Mutating a minibinder against the ribonuclease P protein

The target is the protein component of ribonuclease P from Rikenellaceae, or possibly one domain of it: MTKVERLHTEGKKYYSYPYRLYVLDNTDGDADETVISVPKKIFKRAVKRNLVRRRTREALRHIKKECPDFAGKDILMVYTANEILEYGKIAECLSNALAKVAQGA

The starting design is a helical minibinder of 83 residues: SEEEEEENATLSDFIRLNFKFLRLLLRVRKRFGKDPRVQRVVREYRRFLEEADKAGGGDYKANYRVIKKLDRELKRVARELEQ

Structure prediction before any mutation:
């Protein structure tokens, strides 16, 4: 079973606009893994999907830079908005999403 | 001043404060989680996250002010519990 399949099937579910999150504790001692999914169903053009993925990865890097000891968890993030959010909004929303995960709410 | 710091807060400042606060909160909750003052800070933070979600992430300058207040409260509670 792939990591993405495990996360989707066994992961604890969270919602925090615009992300749906699936989370497993990383108990194997390997590096934490984060997967970012942008559905073709919402954005048919690859350039749009790649823009959302890139902004999300940049925001995650920003968050890790500002808070480098963030949680031992594997996470699948599914983008659910039908518009391409600007970087600052993605970063703010992702920060809140990850805080919700870390708190265990 | 604290007022100038809050007015001049950047997105990076908010992200840094939010996660530093959260790390402290989780450490205090692990040690003193049954104390009602700690439980109140946990509830207030959860309410903040829920309200921000409803507002599409909210406004990071306003969010910074909220977290700064919670951070001061948490530090006060933690100091009292360690006496």
């Amino acid at each position: 079973m792939t990591k993405v399949e495990r996360l989707h099937t066994e992961g604890k579910k969270y919602y925090s606009y615009p992300y749906r999150l699936y989370v497993l504790d990383n108990t194997d001692g390997d590096a934490d893994e984060t997967v970012i999914s942008v559905p073709k169903k919402i954005f048919k053009r690859a350039v749009k999907r790649n823009l959302v993925r890139r902004r999300t990865r940049e925001a995650l890097r920003h968050i890790k830079k500002e808070c480098p000891d963030f949680a031992g968890k594997d996470i699948l993030m599914v983008y659910t908005a039908n518009e391409i959010l600007e970087y600052g909004k993605i970063a703010e929303c992702l920060s809140n999403a990850l805080a919700k995960v870390a708190q265990g709410a | 001043s604290e007022e100038e710091e809050e007015e001049n807060a950047t997105l990076s400042d908010f992200i840094r404060l939010n996660f530093k606060f959260l790390r402290l909160l989780l450490r205090v909750r692990k040690r003193f989680g049954k104390d009602p003052r700690v439980q109140r800070v946990v509830r207030e933070y959860r309410r903040f996250l829920e309200e921000a979600d409803k507002a599409g992430g909210g406004d990071y300058k306003a969010n910074y002010r909220v977290i700064k207040k919670l951070d001061r409260e948490l530090k006060r509670v933690a100091r009292e519990l360690e006496q």

The site is mostly helical. Target residues Ile63, Cys67, Phe70, Ser95, Leu98 and Ala99 form a largely nonpolar patch under the binder's second helix. The binder's third helix runs past target Asn96, Lys100 and Gln103 and reaches Tyr17, while the following loop and fourth helix meet target Lys89 and Glu92. All structures and changes in binding described here are computed predictions, unconfirmed by measurement. Each mutant is made from, and compared with, the working design, which is initially the starting sequence.

The first mutation is Tyr45→Trp, in the third helix, where the tyrosine rests against target Ala99 and Gln103. It is predicted to be severely damaging. Tryptophan keeps both contacts, but binder Arg29 and Arg46 lose their hydrogen bonds to target Gln103, and binder Leu49 leaves target Ala99. New contacts appear along the second helix, suggesting that the larger ring shifts how the binder sits.

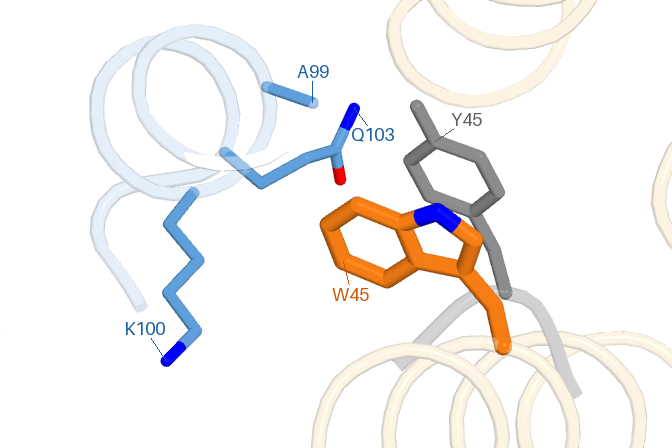
Tyr45→Trp, with the old side chain in gray, the new one in orange, and target Ala99, Lys100 and Gln103 in blue. The close-ups each come from a single predicted structure, whose polar contacts are dashed; some don't hold up in repeat predictions, and the text doesn't count them.

Tyr45→Leu comes with Ala52→Val and Asp59→Asn, at positions that only graze target Asn96 and Glu92, respectively. The mutant ranks worse. Val52 gains contact with target Asn96, while Leu45 keeps target Gln103 but loses Ala99. The cost cannot be assigned to any one mutation.

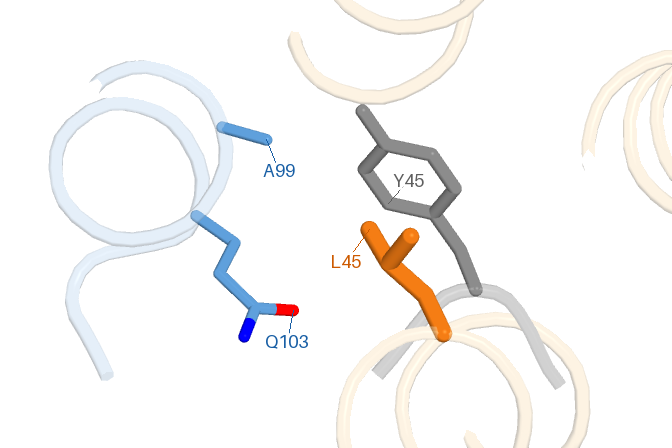
Tyr45→Leu beside target Ala99 and Gln103.

Another mutant combines Leu11→Ile, Phe19→Asn and Leu49→Arg. Leu11 lies against target Gly88 and Glu92, Phe19 covers the nonpolar patch, and Leu49 meets target Asn96, Ala99 and Lys100. The combination ranks far worse, and no reliable bound arrangement emerges. Replacing two hydrophobic interface residues with polar ones is a plausible cause.

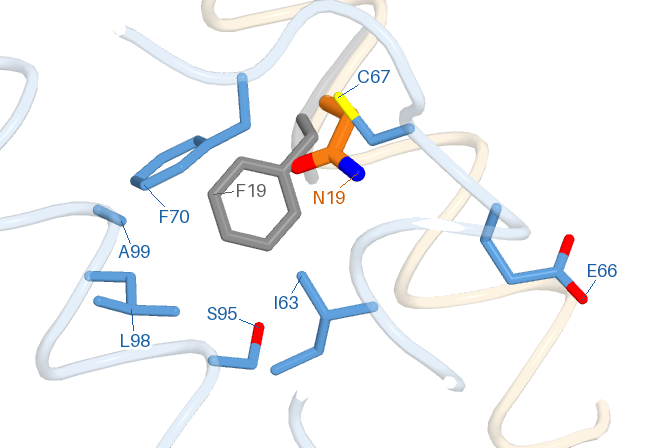
Phe19→Asn, overlaid on the earlier design's pose, among target Ile63, Glu66, Cys67, Phe70, Ser95, Leu98 and Ala99.

Asn18→Leu changes a second-helix residue that lightly brushes target Ser95, Asn96 and Ala99. It underperforms badly in silico. Leucine settles against target Ser95 and Ala99, while binder Leu49 loses its own contact with that alanine. The new side chain may compete with existing packing instead of adding to it.

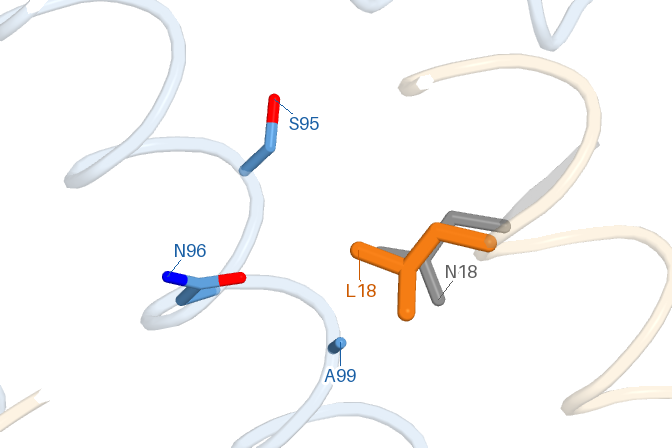
Asn18→Leu near target Ser95, Asn96 and Ala99.

In the third helix, Arg46→Lys replaces a residue that leans on target Gln103 and hydrogen-bonds to it. The mutation is predicted to be tolerated but brings no gain, so it is not kept. Lysine retains the contact without the hydrogen bond, which suggests that losing this bond does not by itself explain other mutants' poor rankings.

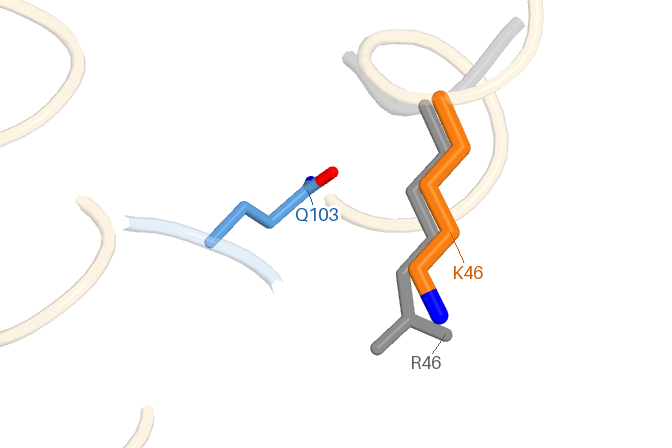
Arg46→Lys next to target Gln103.

Ala62→Lys, Lys68→Arg and Arg76→Lys alter fourth-helix positions that have no lasting contact with the target. The mutant ranks about the same and is set aside. The new side chains also stay clear of the target, which probably explains the lack of effect.

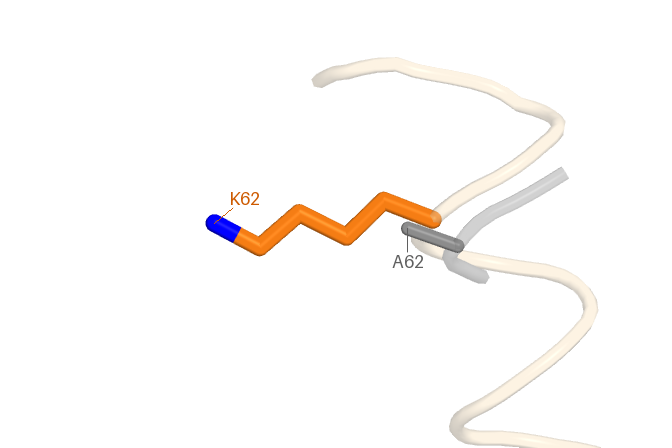
Ala62→Lys, with no target residue close enough to draw.

Arg46→Gln removes the charge from the arginine that bonds to target Gln103. The ranking is essentially unchanged, and arginine stays. The glutamine's amide still makes a hydrogen bond to that residue, so a positive charge seems unnecessary here.

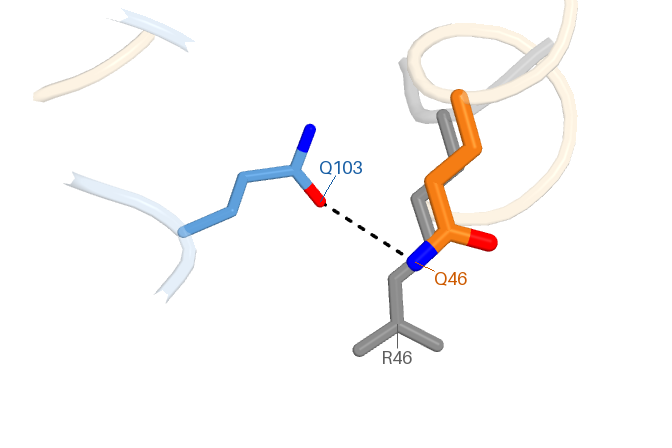
Arg46→Gln next to target Gln103.

Ile15→Tyr puts an aromatic ring in the second helix, where isoleucine sits against target Ile63 and Glu66. This is predicted to be damaging. Tyrosine keeps target Ile63 and reaches His62, Ala91 and Ser95, but leaves Glu66, and binder Ser12 loses its hydrogen bond to target His62. The ring probably fits less well despite its wider reach.

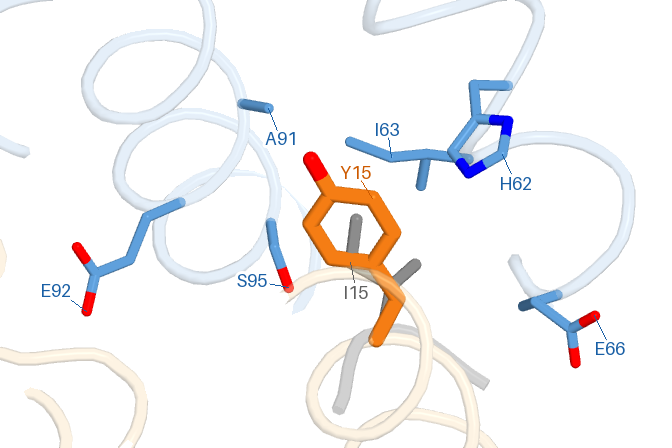
Ile15→Tyr among target His62, Ile63, Glu66, Ala91, Glu92 and Ser95.

Phe14→His, Val42→Ala and Leu49→Tyr are made together. Phe14 contacts target Glu92, Val42 skims target Gln103, and Leu49 spans target Asn96, Ala99 and Lys100. The mutant ranks far worse. His14 touches the target only faintly, Ala42 has no lasting contact, and Tyr49 keeps target Lys100 but trades Asn96 and Ala99 for Ala105. Poorer packing along this target helix is a likely cause, though no mutation is isolated.

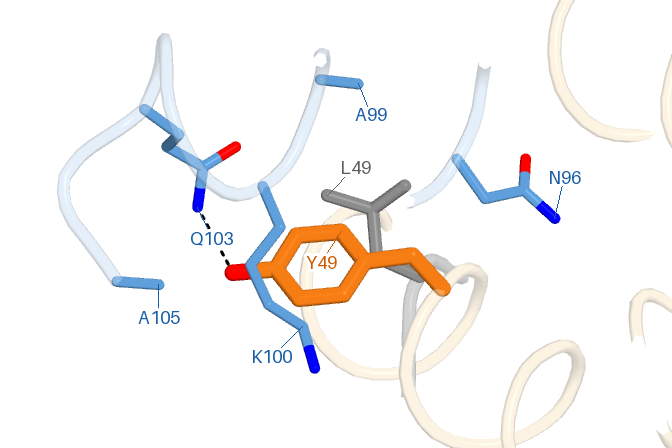
Leu49→Tyr with target Asn96, Ala99, Lys100, Gln103 and Ala105.

Early in the second helix, Ser12→Asp replaces a hydroxyl that hydrogen-bonds to target His62. It is predicted to be tolerated, and the working design stays as it is. Aspartate preserves the bond and rests against the histidine, so either small polar residue appears to serve.

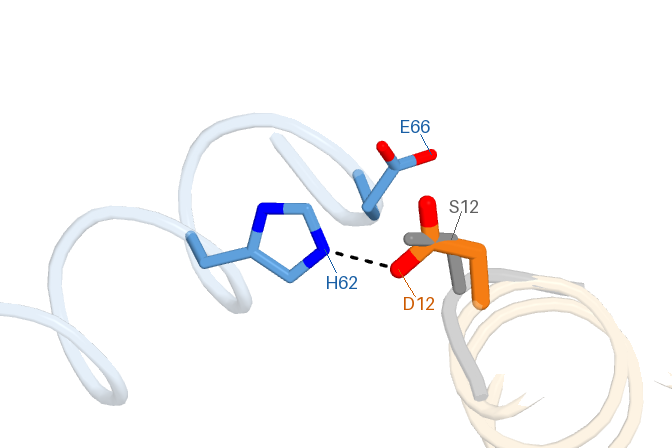
Ser12→Asp near target His62 and Glu66.

One turn along, Arg16→Ser shortens a side chain that lies against target Glu66 and forms a salt bridge with it. The mutant ranks level with the working design and is not adopted. Serine hardly reaches the glutamate. The bridge may add little, as is common when water competes for charged groups.

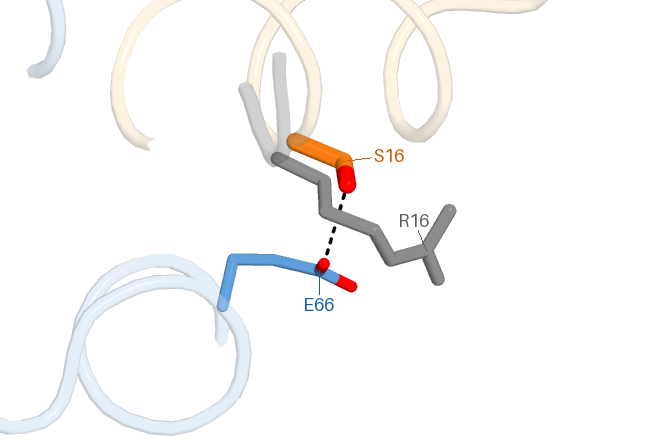
Arg16→Ser opposite target Glu66.

Leu26→Arg adds a charge later in the second helix, where leucine just brushes target Ala102 and Gln103. There is no clear change in rank, and leucine remains. Arginine forms a salt bridge with target Asp69, but binder Arg29 loses its hydrogen bond to the backbone of target Gln103. The two effects may cancel, or both may be small.

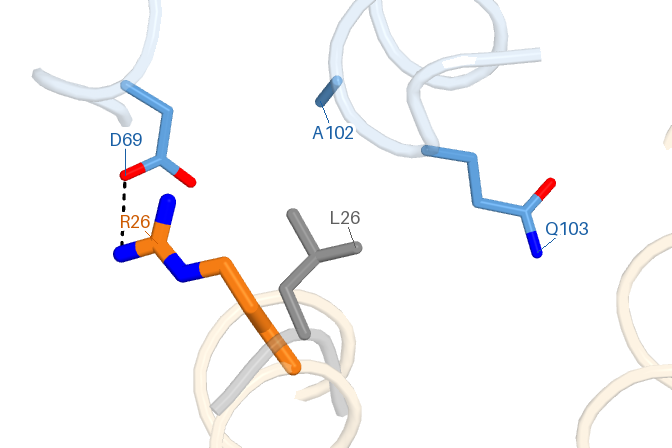
Leu26→Arg with target Asp69, Ala102 and Gln103.

Asp53→Arg reverses a third-helix charge. The aspartate hydrogen-bonds to the backbone of target Tyr17 and forms a salt bridge with target Lys100. The mutant underperforms by a wide margin in silico. Both interactions vanish, along with hydrogen bonds elsewhere, and arginine lies on target Ser16 with its charge near Lys100. Repulsion probably compounds the loss of a well-placed acceptor.

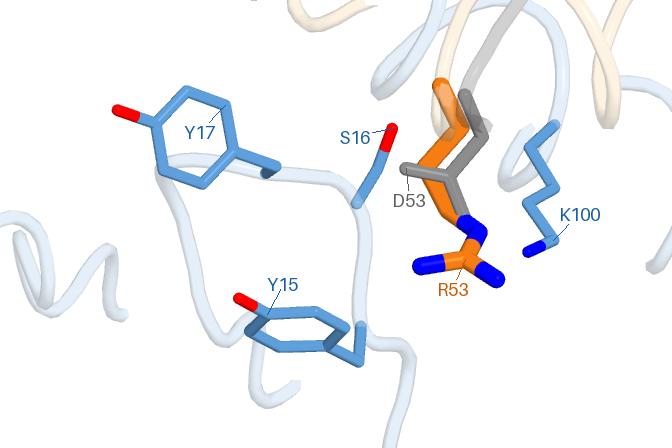
Asp53→Arg among target Tyr15, Ser16, Tyr17 and Lys100.

Phe19→Arg exchanges the ring covering the nonpolar patch for a flexible, charged chain. It ranks worse. Arginine still contacts target Ile63, Cys67 and Phe70 but gives up Ser95, Leu98 and Ala99, and binder Asp53 loses its salt bridge. The patch seems to prefer a broad hydrophobic group, consistent with the earlier mutant containing Asn19.

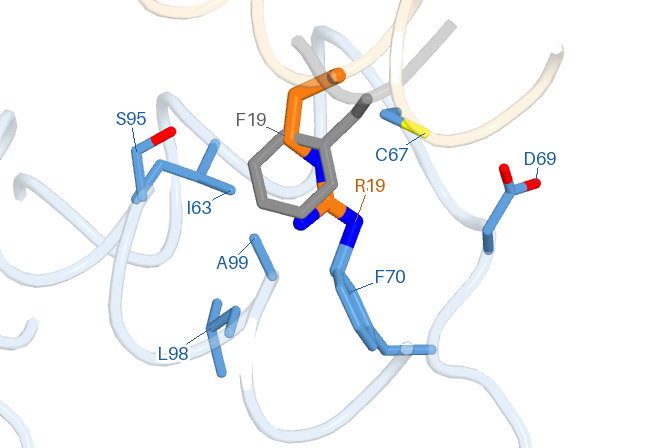
Phe19→Arg among target Ile63, Cys67, Asp69, Phe70, Ser95, Leu98 and Ala99.

Ala52→Gln lengthens a third-helix residue that scarcely meets target Asn96. The prediction is that this is damaging. Glutamine presses against that asparagine, while the backbone of binder Gly58 loses its hydrogen bond to target Lys89. Extra bulk here may nudge the neighboring loop out of position.

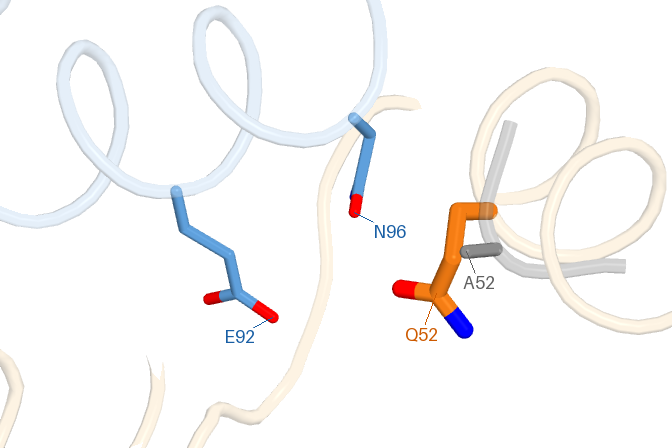
Ala52→Gln near target Glu92 and Asn96.

Ala52→Leu and Asp53→Gln, at the positions facing target Asn96, Tyr17 and Lys100, are joined by Tyr60→Arg in the fourth helix. Tyr60 rests on target Glu92 and bonds to it through its own backbone. This mutant ranks far worse. Leu52 contacts target Asn96, and Arg60 barely engages the target. Gln53 touches target Tyr15 and Ser16 and hydrogen-bonds to Lys100, but lacks the salt bridge and the bond to Tyr17. Any of these changes could contribute.

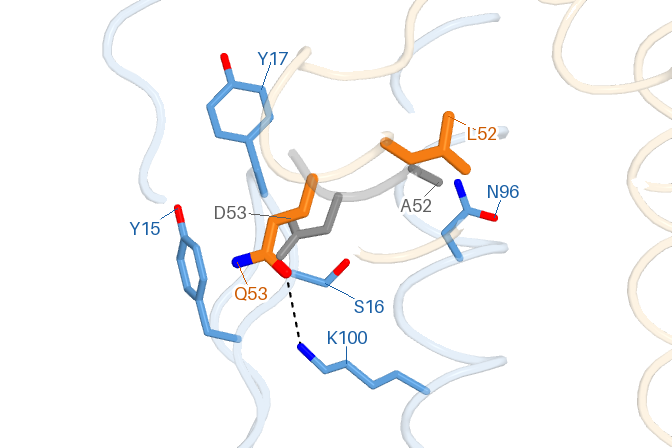
Asp53→Gln and Ala52→Leu with target Tyr15, Ser16, Tyr17, Asn96 and Lys100.

Gly56→Arg adds a side chain in the loop after the third helix, where glycine only skims target Tyr17, Lys89 and Cys93. It is predicted to be advantageous, and the mutant becomes the working design. Arginine lies against target Tyr17, and its backbone hydrogen-bonds to target Lys89. The gain probably comes from extending the interface without sacrificing contacts elsewhere.

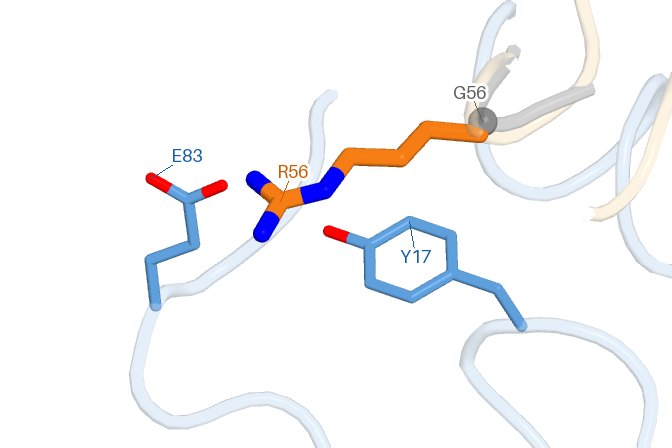
Gly56→Arg with target Tyr17 and Glu83.

With Arg56 in place, Phe14→Tyr, Val42→Leu and Tyr60→Ile are made together. In this design Phe14 only grazes target Glu92, Ser95 and Asn96, Val42 brushes target Gln103, and Tyr60 still holds target Glu92. The mutant outperforms the working design in silico, and all three mutations are kept. Tyr14 hydrogen-bonds to target Asn96, Leu42 remains peripheral, and Ile60 contacts target Glu92 without the backbone bond. Binder Ile15 gains target Ser95, while binder Gly58 loses its bond to target Lys89. The new hydroxyl is an appealing explanation, but its effect is not isolated.

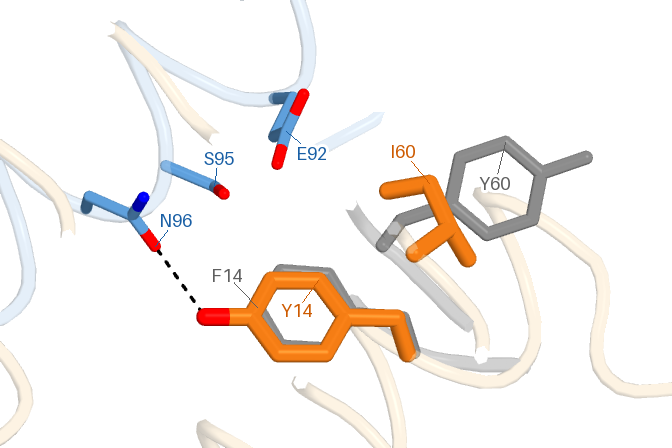
Phe14→Tyr and Tyr60→Ile with target Glu92, Ser95 and Asn96.

The best design carries Phe14→Tyr, Val42→Leu, Gly56→Arg and Tyr60→Ile. It ranks far better than the start, and its interface is predicted with confidence.

Its sequence is: SEEEEEENATLSDYIRLNFKFLRLLLRVRKRFGKDPRVQRVLREYRRFLEEADKARGGDIKANYRVIKKLDRELKRVARELEQ

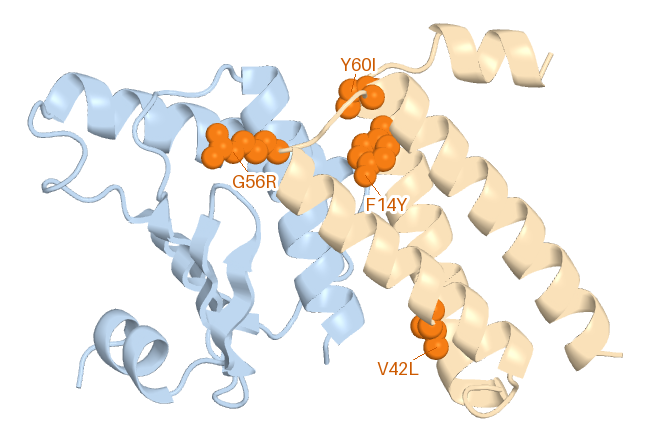
The whole final complex, with the target in pale blue, the binder in pale orange, and side chains that differ from the start as orange spheres.

Against this target, the predictions favor a hydrophobic center of closely fitting side chains: binder Phe19 on the nonpolar patch, Ile15 against target Ile63, and Leu49 across target Asn96, Ala99 and Lys100. Beside it they favor an acidic residue, binder Asp53, linking target Lys100 and the Tyr17 backbone, and an arginine at binder position 56 lying against that same tyrosine. Binder Tyr14, bonded to target Asn96, is favored as a set with Leu42 and Ile60. Binder positions 12, 16, 26 and 46 accept the polar replacements tried, with no predicted gain.

The predictions argue against arginine at binder positions 19 and 53, leucine at 18, tyrosine at 15, tryptophan in place of Tyr45, and extra bulk at Ala52. They favor added contacts that leave the central packing intact.